# Designing a minibinder against a DUF1902 protein

The target is a DUF1902 domain-containing protein from Alphaproteobacteria.

Target sequence: MSSYTVHARWDPTSATWWTDGEDIPGLTCQADSFEELVDVIFELGPELLRDNGIEPLGQSVEINVVAERRATACIAA

Starting binder: MWRLRKVRIRKSEKSGKWQLDFFFTDENGNVQVFALSRFEEEPSEELVRKLREIAEKAFAENPDDPIEAFRKLREINV

A model of the two together, with the target as the first chain:
């Protein structure tokens, strides 16, 4: 069973979450929340894998979504 | 060369937000999809038409870099 790791990144300028299309080929998503992005990935990822001939119809796959968000914080009193 | 094949409007049942899926294909039948999940309400036909035109123009200007083309779509607040 194939496994895909999709990297989601927070863009502070737009205040949105992104994928960049590298892990599931051709899938680029943007959403306002991580939960929404995960939903999109699970809805479109399998469809795209099939449409590109990477996985056959009826195949089960594992999709792991990893979030990265960086922020600067101050150690205060 | 990537050409815009269709734009699909879909409501996420989990989040309740609407999204636009921009499907691009190349001459070999390969598919890329760019999904914008940002809309609290169903986007109007006029907004969808405008975004389609912007997407087509952005990909025509960046035929070898679809990620850069998609970044232009992200800059549109709706």
């Amino acid at each position: 069973m194939s496994s895909y790791t999709v990297h989601a990144r927070w863009d502070p300028t737009s205040a949105t979450w992104w994928t960049d299309g590298e892990d599931i080929p051709g899938l680029t998503c943007q959403a306002d929340s991580f939960e929404e992005l995960v939903d999109v990935i699970f809805e479109l990822g399998p469809e795209l894998l099939r449409d590109n001939g990477i996985e056959p119809l009826g195949q089960s796959v594992e999709i792991n979504v990893v979030a990265e968000r960086r922020a600067t914080a101050c150690i205060a009193a | 060369m990537w050409r815009l094949r269709k734009v699909r409007i879909r409501k996420s049942e989990k989040s309740g937000k609407w999204q636009l899926d921009f499907f691009f294909t190349d001459e070999n039948g390969n598919v890329q999809v760019f999904a914008l999940s940002r809309f609290e309400e169903e986007p109007s036909e006029e907004l969808v038409r405008k975004l389609r035109e912007i997407a087509e123009k952005a990909f025509a200007e960046n035929p070898d870099d679809p990620i850069e083309a998609f970044r232009k779509l992200r800059e549109i607040n709706v």

All structures and binding effects described here are computed with a model rather than measured.

## 1. Q19E

Q19, on the binder's second strand, lightly touches target V40, E43 and L44. In prediction, the Q19E mutant looks like neither a better nor a worse binder than the starting design, which remains the incumbent, the best design so far.

E19 rests against target V40 but puts a negative charge near E43, and binder D21 and V33 lose contact with target L44. The gain and the costs may cancel.

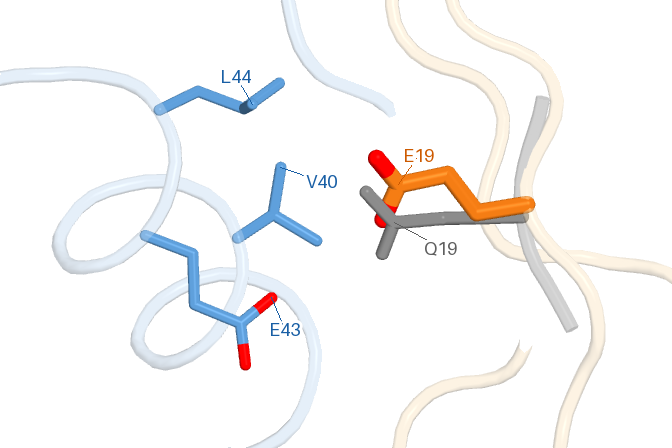
Q19E beside target V40, E43 and L44, with the old side chain gray, the new one orange and target residues blue. In every panel, a dashed line is a polar contact in that particular model; the text follows the consensus of the predictions, so the two can differ.

## 2. K14Y

Binder K14 lies in a loop against target D39. The complex bearing K14Y is predicted to be looser than the incumbent's.

Y14 touches target E35 and D39, but contacts with target D51, C29 and W18 disappear elsewhere. A neutral ring probably suits this acidic patch less well than a positive lysine.

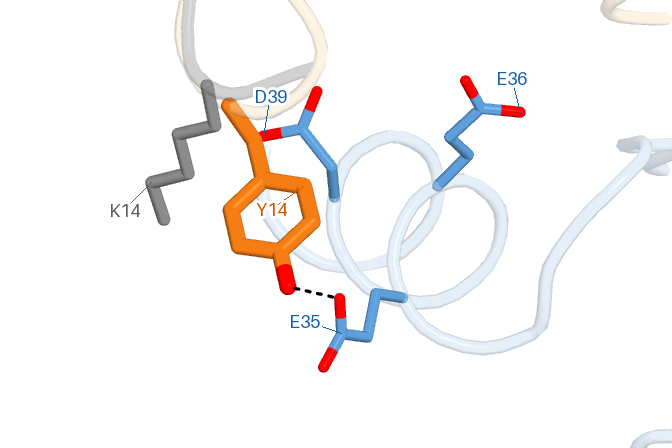
K14Y with target E35, E36 and D39.

## 3. R8E

R8, on the binder's first strand, forms a salt bridge with target E47. With R8E, the modelled complex holds about as well as before, and the incumbent stays.

E8 finds no steady partner. Contacts with target L44 and D51 are lost, while binder R38 gains one with target Q30. Since even charge reversal is tolerated, this bridge seems to contribute little.

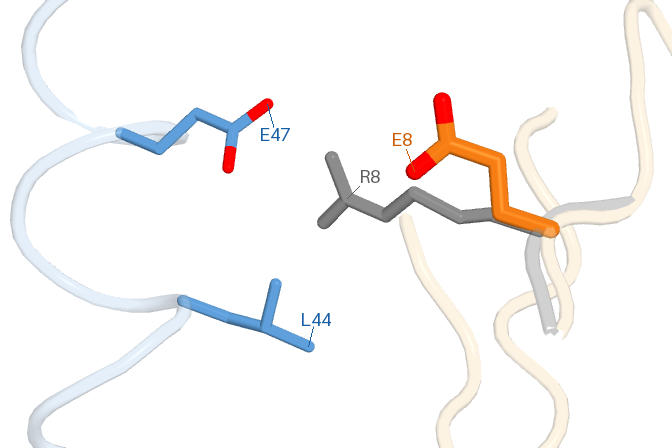
R8E with target L44 and E47.

## 4. K14N/A35L

Binder K14 touches target D39. A35, on the binder's third strand, makes backbone hydrogen bonds with target T28 and Q30 and sits against C29. The K14N/A35L mutant is predicted to be a far worse binder than the incumbent.

The mutant cannot be placed reliably on the target, so its contacts are unknown. Leucine may be too bulky where the strands pair, but its effect cannot be separated from the loss of the lysine.

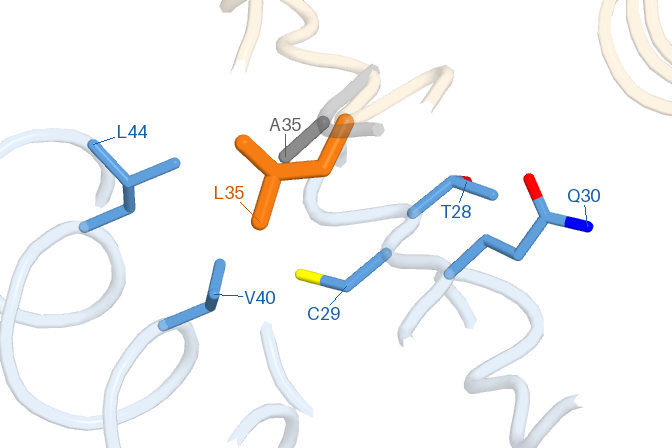
A35L, laid onto the earlier design's pose, with target T28, C29, Q30, V40 and L44.

## 5. A35N

Here binder A35, which lies along target T28, C29 and Q30, is replaced alone. The predicted complex with A35N is about as tight as the incumbent's, so alanine stays.

N35 keeps the backbone bonds and the C29 contact, and also reaches target V40 and L44. Binder R10 shifts its packing from target E43 to L44. There is evidently room beyond alanine, though burying a polar amide among hydrophobic residues may offset the added contact.

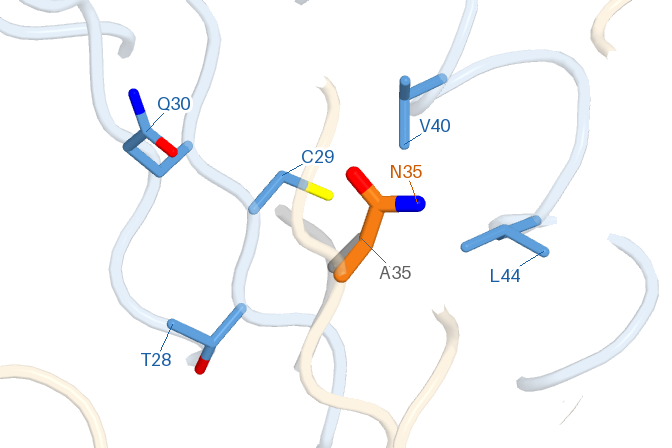
A35N with target T28, C29, Q30, V40 and L44.

## 6. K14W/R74V

Two binder loop residues change: K14, against target D39, and R74, against target Q30. Owing to K14W/R74V, the complex is expected to weaken.

W14 still touches target D39, and V74 meets target W18 and Q30, so packing does not explain the decline. Removing two positive charges opposite an acidic target might, although neither replacement can be blamed individually.

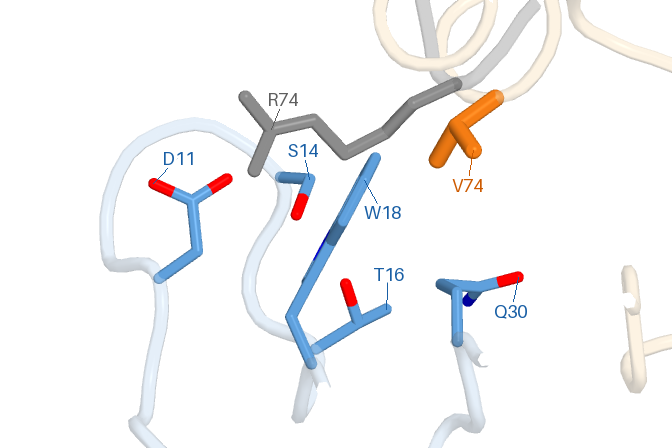
R74V with target D11, S14, T16, W18 and Q30.

## 7. S37E/R38Y

On the binder's third strand, S37 shares a backbone hydrogen bond with target Q30, and R38 grazes target D32. In the model, the S37E/R38Y mutant looks like a worse binder than the incumbent.

E37 loses the backbone bond and presses against target A31 and the like-charged E36. Y38 has no lasting contact, and binder F70 leaves target W18. Repulsion and shorter strand pairing are plausible causes.

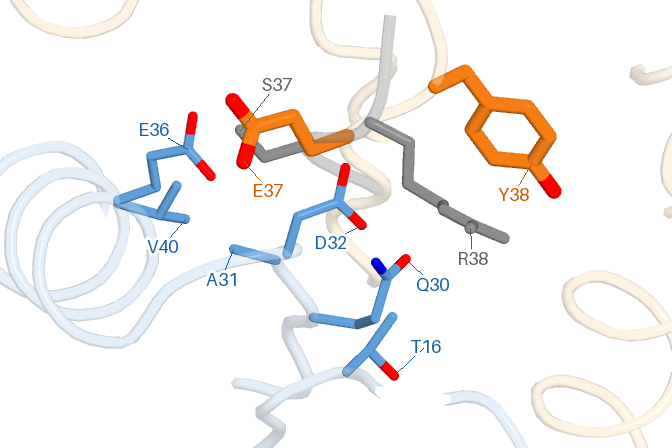
S37E/R38Y with target Q30, A31, D32 and E36.

## 8. S12N

S12, on the binder's first strand, only brushes target D39 and E43. The complex bearing S12N is predicted to be tighter than the incumbent's, and this mutant takes its place.

N12 itself just skims target D39. Binder Q19 settles against target V40, while binder F70 loses target W18. These contacts offer no clear explanation, though a small shift in the binder's seating may contribute.

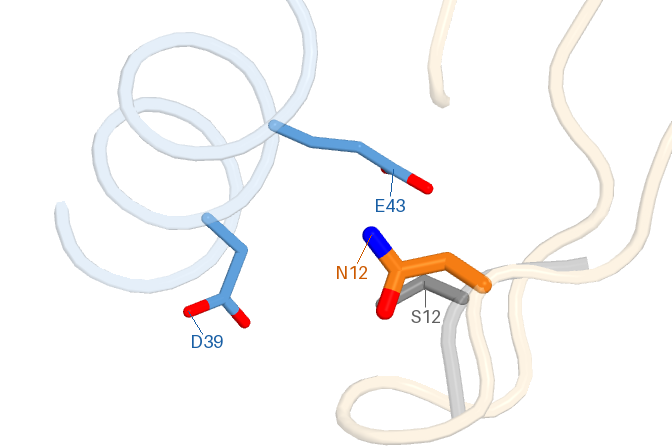
S12N with target D39 and E43.

## 9. S15D/R38K

Binder loop residue S15 rests on target E36, while binder R38 now touches target Q30 and forms a salt bridge with D32. With S15D/R38K, the computed complex weakens.

D15 brings a negative charge close to target E36 and D39, and K38 hardly reaches target D32. Repulsion is a likely cause, perhaps compounded by the lost bridge.

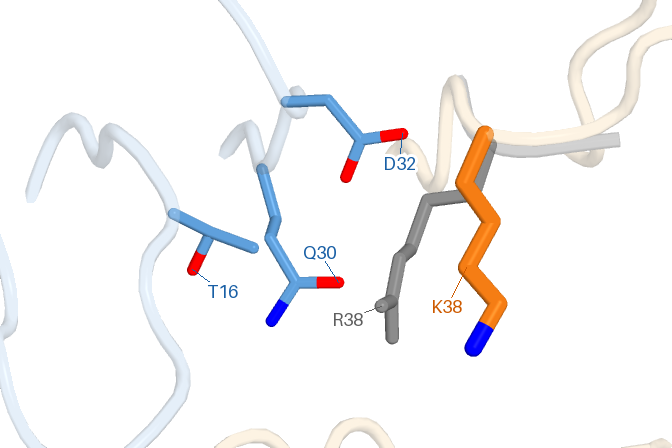
R38K with target T16, Q30 and D32.

## 10. Q19R

In the incumbent, binder Q19 lies against target V40. The Q19R mutant is predicted to be a better binder and becomes the incumbent.

R19 touches target V40 and L44 and forms a salt bridge with E43. Binder N12 gains hydrogen bonds to target E36 and D39, although binder R10, S15 and K17 each give up an interaction. Arginine probably fits because its long stem covers hydrophobic surface while its tip complements the acid that glutamate faced in mutant 1.

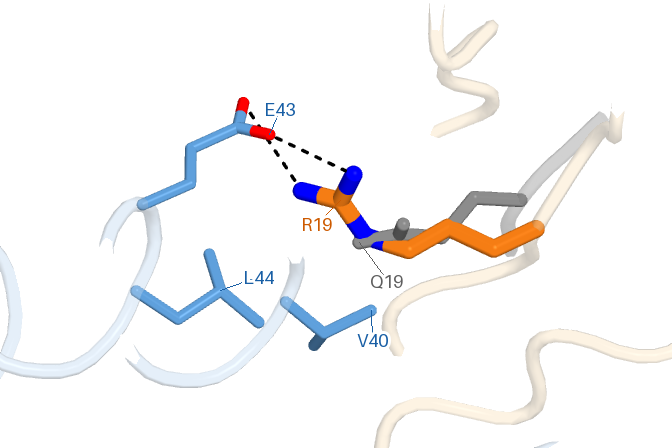
Q19R with target V40, E43 and L44.

## 11. I67F/L73F

On the binder's second helix, I67 grazes target D20 and G21, and L73 grazes target Q30. The complex bearing I67F/L73F is expected to be about as tight as the incumbent's, so neither replacement is kept.

F67 leans on target D20, and F73 has no steady partner. Binder V33 and S37 gain contacts with target L44 and E36, respectively. The extra packing apparently adds little.

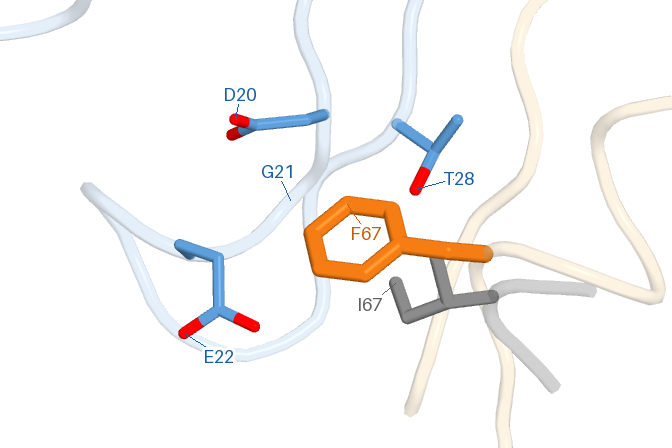
I67F with target D20, G21, E22 and T28.

## 12. F70W

Binder F70, on the same helix, sits against target T28. With F70W, the modelled complex holds much as before, and the incumbent is unchanged.

W70 also sits against target T28, while binder R74 loses a salt bridge with target D11. In this setting, the larger ring seems to find nothing new to do.

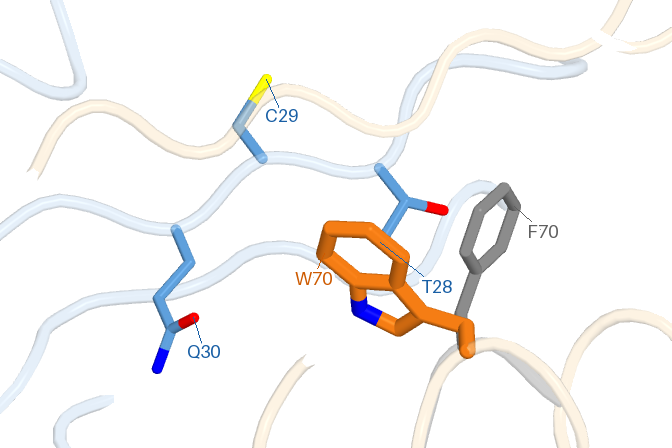
F70W with target T28, C29 and Q30.

## 13. I67Y/L73H

Binder I67 makes only glancing contact with target D20 and G21, as binder L73 does with target Q30. In prediction, the I67Y/L73H mutant looks like a better binder, and both replacements enter the incumbent.

Y67 takes over target T28 from binder F70, while H73 makes no stable contact. Binder F23, V31 and V33 gain contacts with target E47, D51 and L44, respectively, and binder R74 releases target D11 and W18. Closer seating along the target's helix may explain the gain, but neither replacement can be credited alone.

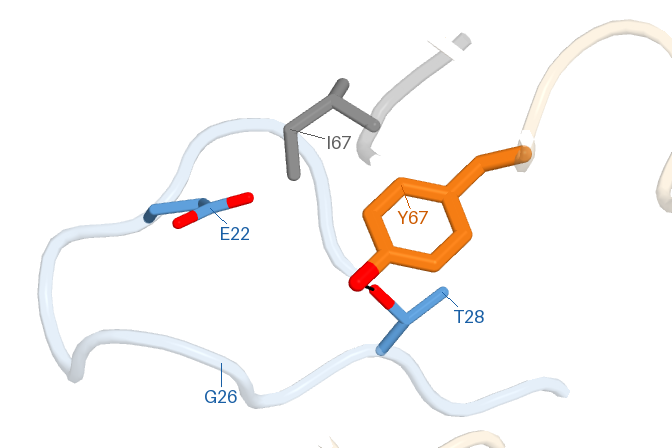
I67Y, with the old binder laid onto the new pose, near target E22, G26 and T28.

## 14. A55V/F70W

A55, on the binder's first helix, has no steady target contact, and binder F70 now just brushes target W18. The complex bearing A55V/F70W is predicted to be tighter, making this mutant the incumbent.

V55 likewise has no partner, but W70 hydrogen-bonds to target Q30, which binder Y67 now touches too. Binder S37 adds a backbone bond with target D32, while contacts from binder V31 to target D51 and binder F34 to target W18 lapse. The new bonds may account for the gain. Because F70W was neutral earlier, any benefit from it probably depends on its new neighbours or on A55V.

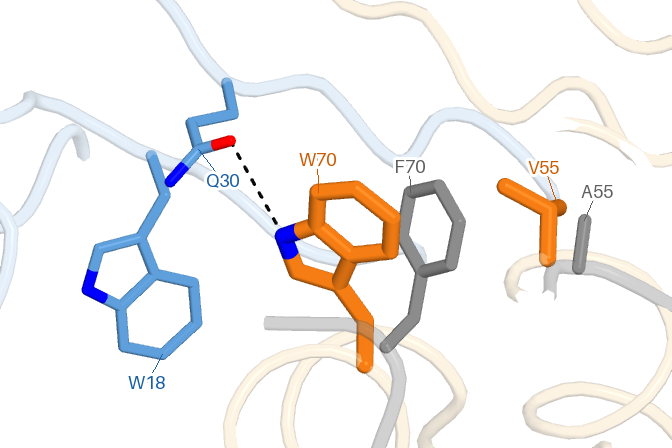
A55V/F70W with target W18 and Q30.

## 15. K17R

K17, on the binder's second strand, forms a salt bridge with target D32 and touches E36. With K17R, the computed complex stays about as strong, so lysine remains.

R17 reproduces both interactions, although binder L36 and S37 lose packing against target Q30 and E36. Either positive side chain appears to serve.

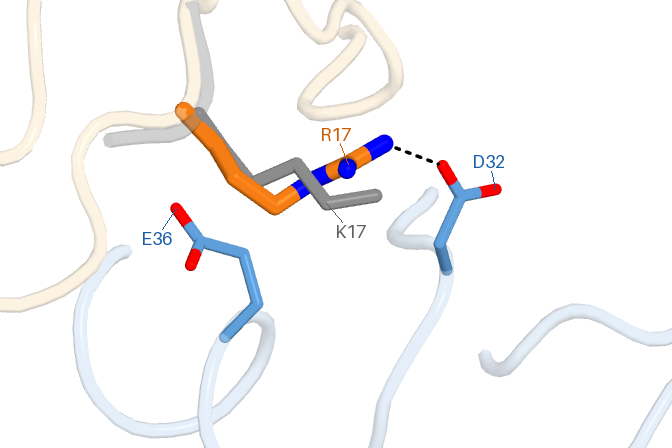
K17R with target D32 and E36.

## 16. R38K

Binder R38 now lies across target T16, Q30 and D32, with a salt bridge to D32. The R38K mutant is predicted to bind neither better nor worse than the incumbent, which is retained.

K38 trades those contacts for a hydrogen bond to target Q30, which may compensate. This points toward S15D as the problem in mutant 9, though the background has since changed.

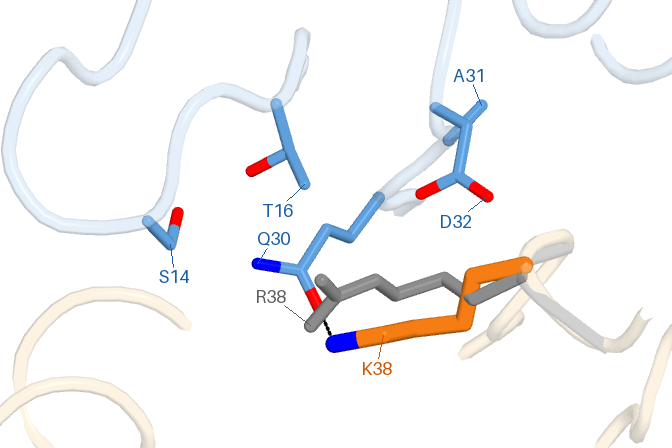
R38K with target T16, Q30, A31 and D32.

## What the predictions favor

The best design carries S12N/Q19R/A55V/I67Y/F70W/L73H and is predicted to bind far better than the starting design, in a confidently modelled complex.

Final binder: MWRLRKVRIRKNEKSGKWRLDFFFTDENGNVQVFALSRFEEEPSEELVRKLREIVEKAFAENPDDPYEAWRKHREINV

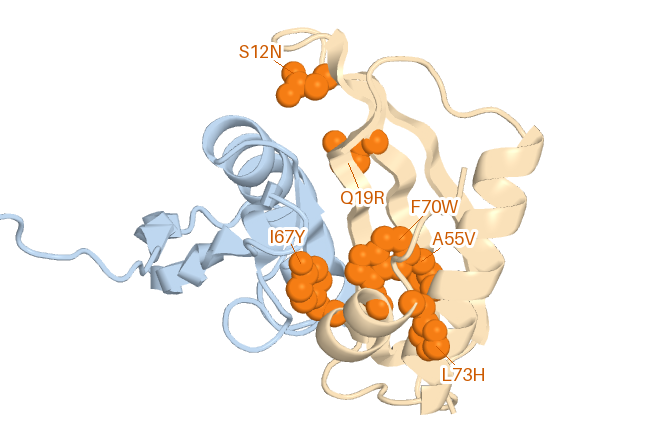
The whole final complex, with the target pale blue, the binder pale orange and side chains that differ from the start as orange spheres.

The predictions favor a binder whose third strand pairs with the target's, through backbone bonds from binder V33, A35 and S37 to target G26, T28, Q30 and D32. Alongside, hydrophobic V31 and V33 on the binder cover target L27, L44 and L48. Binder position 35 accepts alanine or asparagine, whereas leucine, tried only with K14N, is suspect.

Opposite the target's acidic D32, E36, D39 and E43, they favor positive or hydrogen-bonding binder side chains: asparagine at 12, lysine at 14, lysine or arginine at 17 and 38, and arginine at 19. Around target W18 and Q30, they favor aromatics that can also hydrogen-bond, namely binder Y67 and W70, in the company of H73 and V55.

They argue against acids at binder positions 15 and 37 and against removing binder K14, although most of that evidence comes from paired replacements. Added bulk that only adds packing brings little predicted benefit.